Substitutions in an antibody Fv directed at a PKD domain-containing protein

The target is a PKD domain-containing protein from an Acidobacteriota bacterium.

Target sequence (residues cited without a prefix): MRHSWPPTGSIDSPSGNVMILAGQSVSFSGSGTDPDGAITAYSWSFPGGEPESSNVAMPGEVTYSTPGTFVATFTVSDDAGITDPTPPTRAIIVLPVPCLILCNPF

Starting Fv (heavy chain H: and light chain L:, each numbered sequentially): VH: EVQLQQSGAELVKPGASVKLSCTSSGFTSTTKYMQWVKQRPEEGLEWIGRIDLKSGRSKYDPKFQGKATITVDTSSNTAYLQLNSLTSEDTALYYCTRYLLSKKGLYPYWGQGTLVTVSA VL: DIQMTQSPASLSASVGETVTITCRASGNVEYFLSWFQQKQGKSPQLLVYSTFFLVDGVPSRFSGSGSGTQYSLKINSLQPEDFGTYYCQHLFKPPYTFGGGTKLEIK

All structures and binding outcomes here are computed predictions, not measurements.

1. With H:Y33I and H:L101G, the first candidate is predicted to grip the target worse than the starting design, which remains the incumbent (the best design so far). The substitutions replace an aromatic ring in CDR-H1 with a branched aliphatic group and remove a side chain from CDR-H3. Neither design docks in a reliable orientation, so contacts cannot explain the decline.

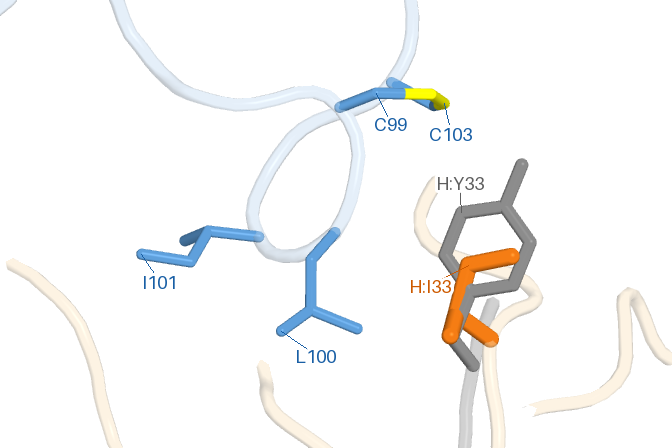
H:Y33I near target Cys99, Leu100, Ile101 and Cys103, with the old side chain gray, the new one orange and target residues blue. The close-ups each come from a single predicted structure, whose polar contacts are dashed; the description keeps to bonds found in a majority of the models.

2. Swap in H:Y33W and L:L91F, and the Fv ends up a weaker predicted binder. Both substitutions add aromatic bulk, in CDR-H1 and CDR-L3 respectively. The placement on the target stays uncertain, leaving no structural explanation, and neither is kept.

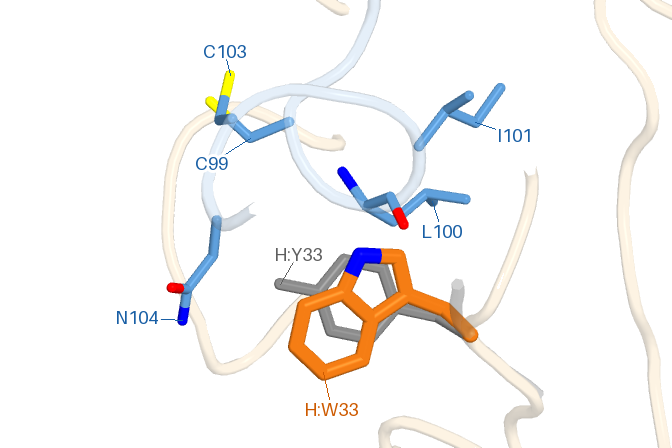
H:Y33W beside target Cys99, Leu100, Ile101, Cys103 and Asn104.

3. With L:S50V and L:F53K, the Fv appears in the model to bind the target far more tightly. A defined binding mode emerges, in which L:Val50 of CDR-L2 rests against Met19, Leu21 and Leu95, a hydrophobic patch on the target's strands. L:Lys53, in the same loop, only grazes Met19. Valine plausibly suits this patch better than serine, whose hydroxyl is costly to bury without a partner, while lysine may be more comfortable than phenylalanine at the edge. Their effects are not separated, and both pass into the new incumbent.

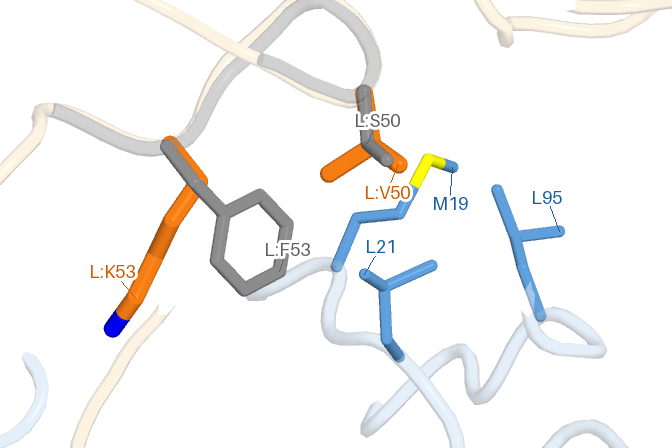
L:S50V and L:F53K with target Met19, Leu21 and Leu95, the old binder laid onto the new pose.

4. With H:K32I and H:K104Y in place, the target is predicted to be engaged about as well as by the incumbent. In CDR-H1, H:Ile32 brushes Ile101 as lightly as the lysine does. In CDR-H3, H:Tyr104 lies against Glu61, which H:Lys104 hardly reaches, and the neighboring H:Lys103 forms a salt bridge with the same glutamate. These added contacts bring no net benefit, perhaps because pairing with an exposed charge does little more than replace water. The incumbent stands.

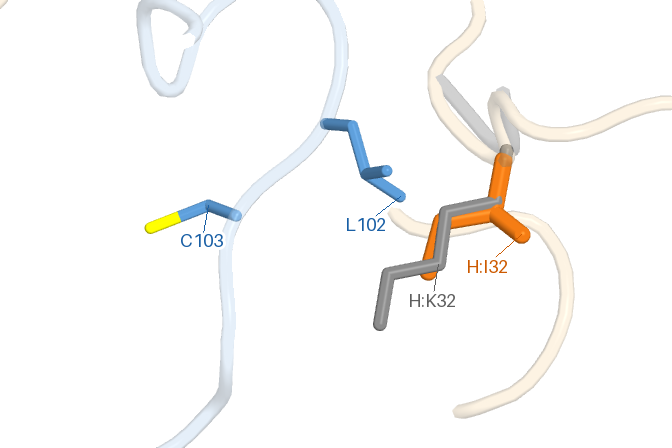
H:K32I near target Leu102 and Cys103.

5. If H:L106V and L:Y31V are engineered into the Fv, the target is expected to find it a much looser partner. The shorter H:Val106 in CDR-H3 still meets Ile101, but L:Val31 in CDR-L1 gives up the contact that tyrosine makes with Met19. Elsewhere, H:Tyr33 loses Ile101 and Leu102, and framework H:Trp47 loses Leu100, while H:Leu101 picks up Leu102. The spread of these changes suggests that the target's hydrophobic loop sits less well against the heavy chain. Both substitutions are dropped.

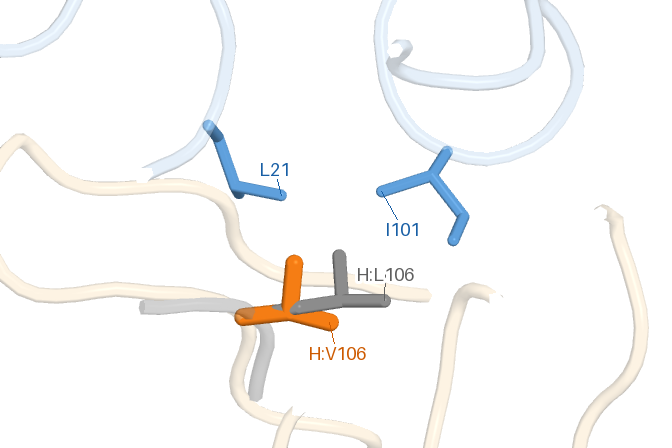
H:L106V with target Leu21 and Ile101, the old binder laid onto the new pose.

6. Under H:Y99A and L:F52L, the modelled interface becomes much weaker. In the incumbent, H:Tyr99 of CDR-H3 lies against Ile101 and L:Phe52 of CDR-L2 against Met19. The candidate removes an aromatic ring from each site and no longer has a dependable docked position. Broad ring faces suit aliphatic and methionine side chains, so either loss could be responsible. The incumbent is retained.

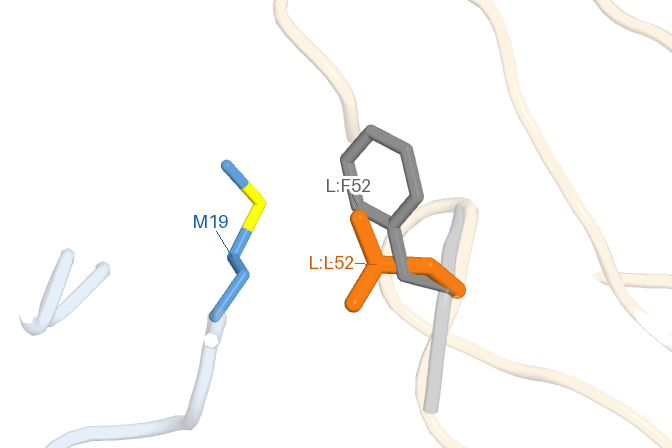
L:F52L beside target Met19, the variant laid onto the earlier design's pose.

7. With H:Y99K and L:Y31H, the Fv is predicted to grip the target far worse. A charged side chain replaces the tyrosine against Ile101, a smaller and more polar ring replaces the one against Met19, and the binding mode becomes uncertain. Both alanine and lysine at H:99 accompany large losses, consistent with Ile101 favoring a large, uncharged neighbor, although neither is tested alone. Neither substitution advances.

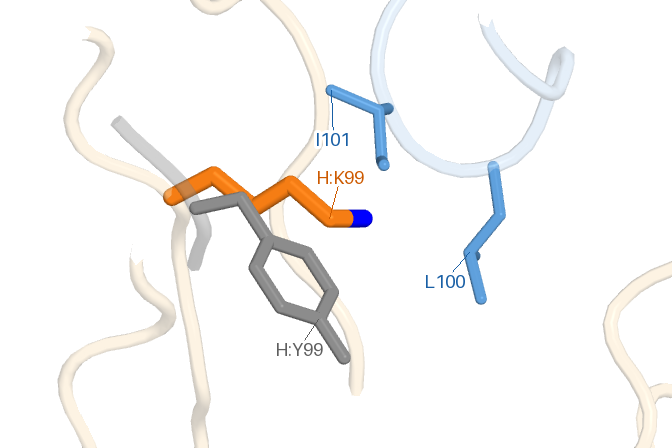
H:Y99K with target Leu100 and Ile101, the variant laid onto the earlier design's pose.

8. Swap in H:Y33V and H:G105T, and the Fv ends up a far stronger predicted binder. H:Val33 keeps the tyrosine's contacts with Leu100, Ile101 and Cys103 but releases Leu102. In CDR-H3, H:Gly105 only skims Gln24, whereas H:Thr105 makes a backbone hydrogen bond to it. H:Ser102 gains a similar bond, L:Tyr49 settles against Gln24, and L:Lys53 reaches Ile20. Threonine may restrain a loop that glycine leaves flexible, and valine may let the target sit closer. Size at H:33 is not a sufficient explanation, since isoleucine brings no gain in candidate 1, albeit in a different background. The pair shares the credit and is carried into the new incumbent.

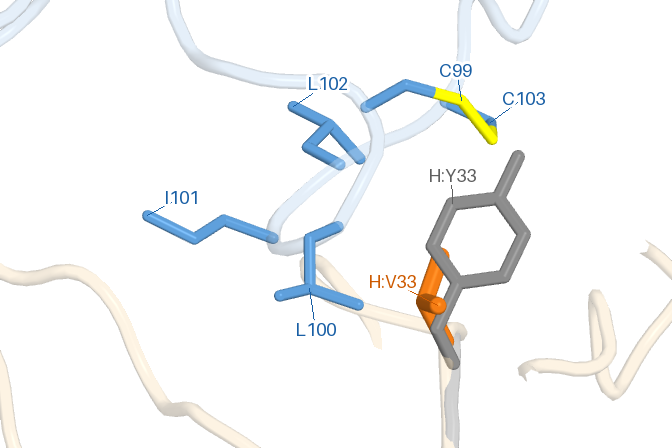
H:Y33V beside target Cys99, Leu100, Ile101, Leu102 and Cys103.

9. With L:Y49F and L:V50S, the Fv appears in the model to bind far less tightly. In the incumbent, framework L:Tyr49 contacts Leu21 and Gln24 and hydrogen-bonds to the latter, while L:Val50 covers Met19, Leu21 and Leu95. The candidate removes the tyrosine hydroxyl and returns a polar serine to the hydrophobic patch, and no reliable complex results. Either change could undermine the hold on the strands, and both are discarded.

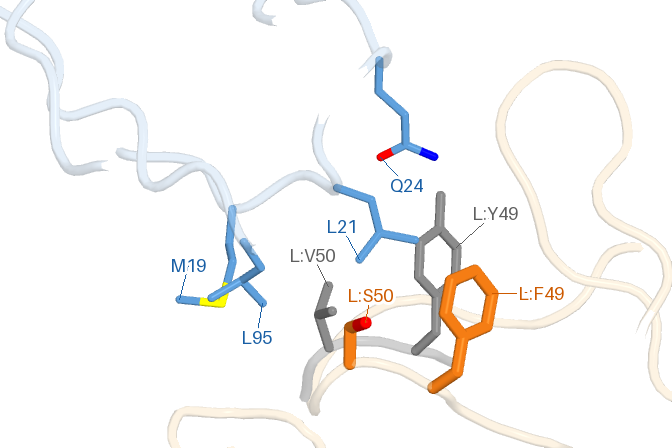
L:V50S and L:Y49F with target Met19, Leu21, Gln24 and Leu95.

10. With H:V33Y and L:L91Y in place, the target is predicted to be engaged far worse than by the incumbent. H:Val33 and L:Leu91 both touch Leu100 and Ile101, with the valine also reaching Cys103 and the leucine Pro98. With tyrosine at both sites, the docking is no longer well defined. Crowding around the target loop is a reasonable inference, though H:Tyr33 is accommodated in the previous incumbent, so the ring at L:91 or the combination may be the obstacle. The incumbent is unchanged.

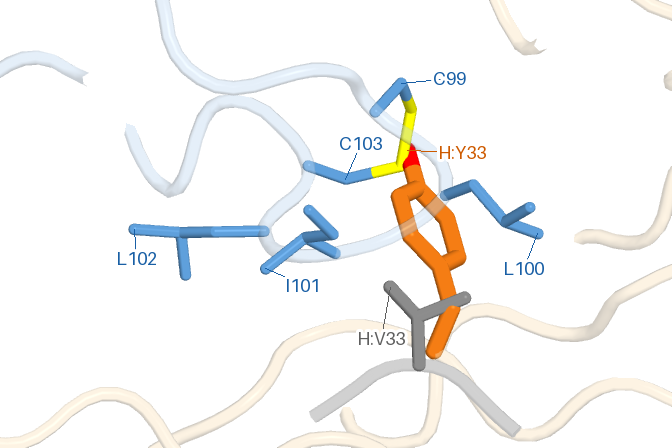
H:V33Y with target Cys99 through Cys103, the variant laid onto the earlier design's pose.

11. If H:L101F and L:T51I are engineered into the Fv, the target is expected to find it a much looser partner. H:Phe101 in CDR-H3 retains the leucine's contacts with Leu21, Gln24 and Val97 and adds Ile101. Position L:51 in CDR-L2 has no consistent contact with the target as either residue. The contacts do not explain the loss, although a poorly fitting ring or an indirect effect on CDR-L2 is possible. Neither is adopted.

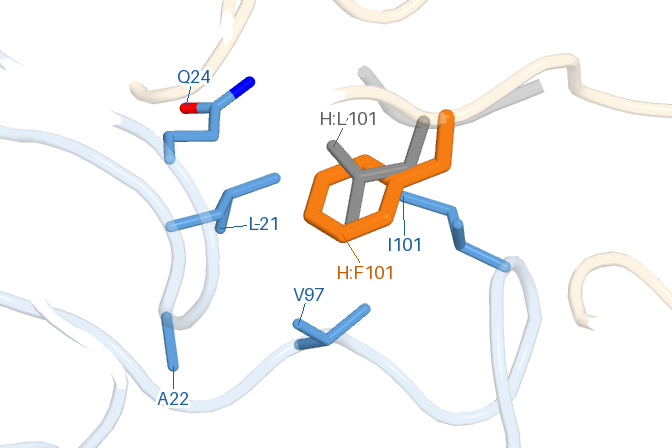
H:L101F among target Leu21, Ala22, Gln24, Val97 and Ile101.

12. Under H:L101F and L:Y49F, the modelled interface becomes much weaker. Both original residues bear on Leu21 and Gln24, so the candidate adds bulk and removes a hydrogen-bonding group at the same spot. Its orientation on the target is unresolved. Each substitution has already accompanied a large loss with a different partner, which casts suspicion on both without isolating either. The incumbent stays.

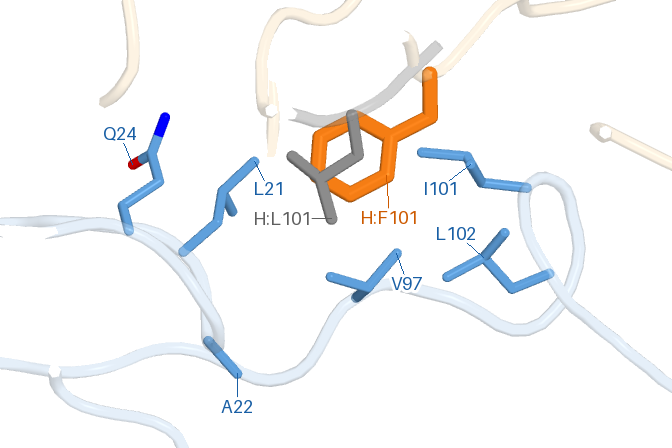
H:L101F with target Leu21, Ala22, Gln24, Val97, Ile101 and Leu102.

13. With H:S102T and L:Y49F, the Fv is predicted to grip the target far worse. H:Thr102 in CDR-H3 preserves the backbone hydrogen bond to Gln24, but L:Phe49 loses both the tyrosine's hydrogen bond and its contact with Leu21 and Gln24. L:Lys53 also parts from Ile20 and L:Leu91 from Ile101, which H:Leu101 now touches. Because the serine-to-threonine change is conservative and keeps its bond, the missing hydroxyl at L:49 is the likelier cause: it may hold the ring against the target. Both substitutions are set aside.

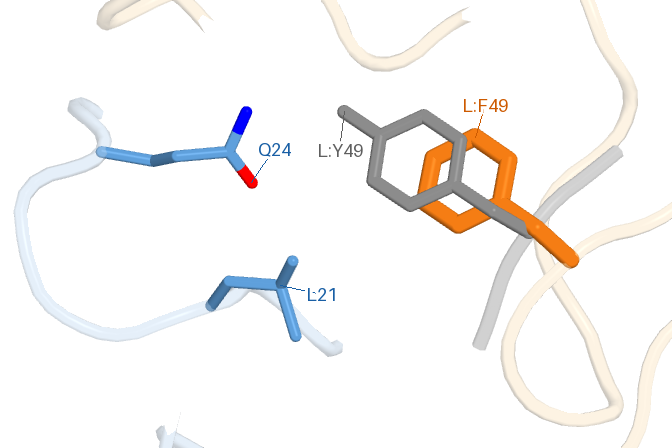
L:Y49F beside target Leu21 and Gln24.

14. Swap in H:L101F and L:V50S, and the Fv ends up a much weaker predicted binder. The incumbent's H:Leu101 and L:Val50 both contact Leu21, and with them replaced the Fv finds no dependable position. As in the starting design and candidate 9, serine at L:50 coincides with uncertain docking, which supports a need for a nonpolar side chain there. The phenylalanine may also contribute, and neither is retained.

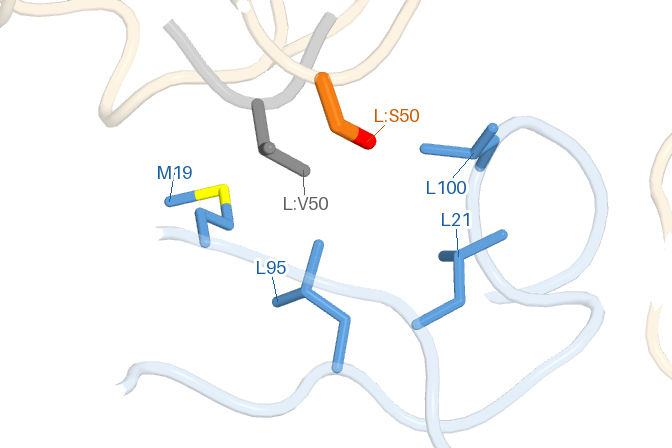
L:V50S with target Met19, Leu21, Leu95 and Leu100.

15. With L:Y31S and L:F32L, the Fv appears in the model to bind about as tightly as the incumbent. L:Ser31 still contacts Met19, and L:Leu32 keeps Leu95 and Pro98 while losing Pro96. These CDR-L1 positions therefore seem not to require aromatic rings. The losses in candidates 5 and 7 may accordingly owe more to their heavy-chain substitutions, or to valine and histidine specifically, than to removal of L:Tyr31. With no clear gain, the incumbent remains.

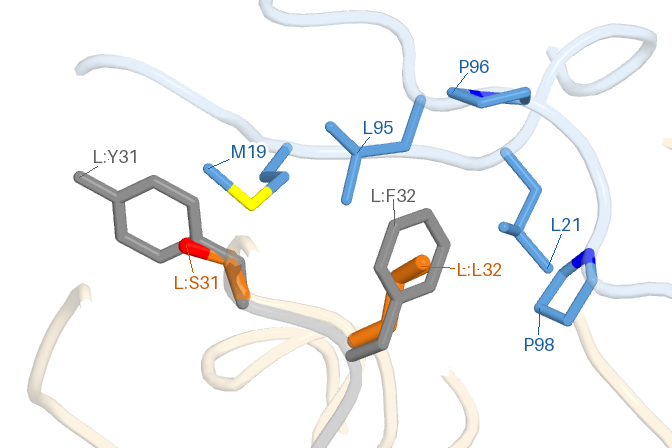
L:F32L and L:Y31S with target Met19, Leu21, Leu95, Pro96 and Pro98.

16. With H:D52S and L:Y96W in place, the target is predicted to be engaged far worse than by the incumbent. In CDR-H2, H:Asp52 has only a glancing contact with Cys103, and serine has no persistent one. In CDR-L3, L:Trp96 fails to keep the tyrosine's contact with Leu100, and L:Leu91 loses Ile101. The larger indole may displace the target loop instead of enclosing it, though a role for the aspartate is not excluded. Both are rejected.

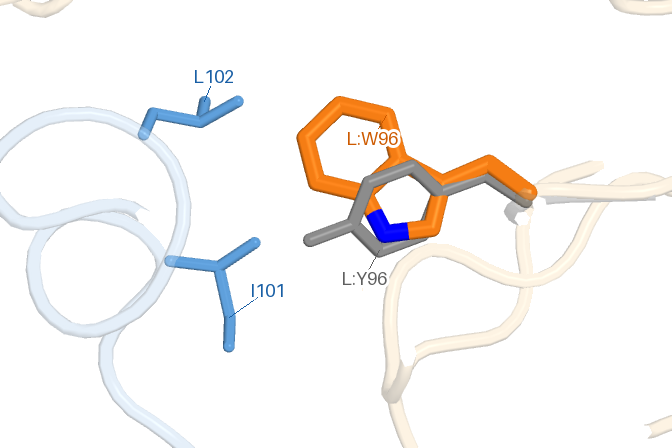
L:Y96W near target Ile101 and Leu102, the old binder laid onto the new pose.

The best design overall is candidate 8, which carries L:S50V, L:F53K, H:Y33V and H:G105T. It is predicted to bind far better than the starting Fv, with moderate confidence in the modelled interface.

Final Fv: VH: EVQLQQSGAELVKPGASVKLSCTSSGFTSTTKVMQWVKQRPEEGLEWIGRIDLKSGRSKYDPKFQGKATITVDTSSNTAYLQLNSLTSEDTALYYCTRYLLSKKTLYPYWGQGTLVTVSA VL: DIQMTQSPASLSASVGETVTITCRASGNVEYFLSWFQQKQGKSPQLLVYVTFKLVDGVPSRFSGSGSGTQYSLKINSLQPEDFGTYYCQHLFKPPYTFGGGTKLEIK

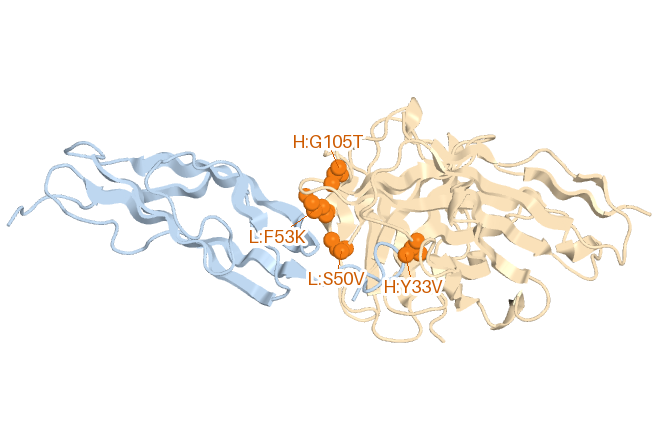
The final complex, with the target pale blue, the binder pale orange and side chains that differ from the start as orange spheres.

The predictions favor a binder that covers two hydrophobic surfaces and secures Gln24 with hydrogen bonds. On the strands, Met19, Leu21 and Leu95 are best met by a compact nonpolar residue, L:Val50, with L:Phe52 against Met19 and L:Lys53 beside Ile20. In the loop from Pro98 to Cys103, the favored partners for Leu100 and Ile101 are the aliphatic H:Val33, L:Leu91 and H:Leu106 and the tyrosines H:Tyr99 and L:Tyr96, with H:Gln35, H:Trp47 and H:Arg50 also lining Leu100. H:Leu101 spans Leu21, Gln24 and Val97. Gln24 is best served by the hydroxyl-bearing L:Tyr49 and by backbone hydrogen bonds involving H:Ser102 and H:Thr105, while H:Lys103 pairs backbone to backbone with Ser25.

Because substitutions are tested in pairs, the cautions are inferences. The predictions disfavor serine at L:50, phenylalanine at L:49 or H:101, a small or charged residue at H:99, and larger rings at H:33, L:91 or L:96. Smaller side chains can be tolerated at L:31 and L:32, and added contact with Glu61 offers no evident benefit.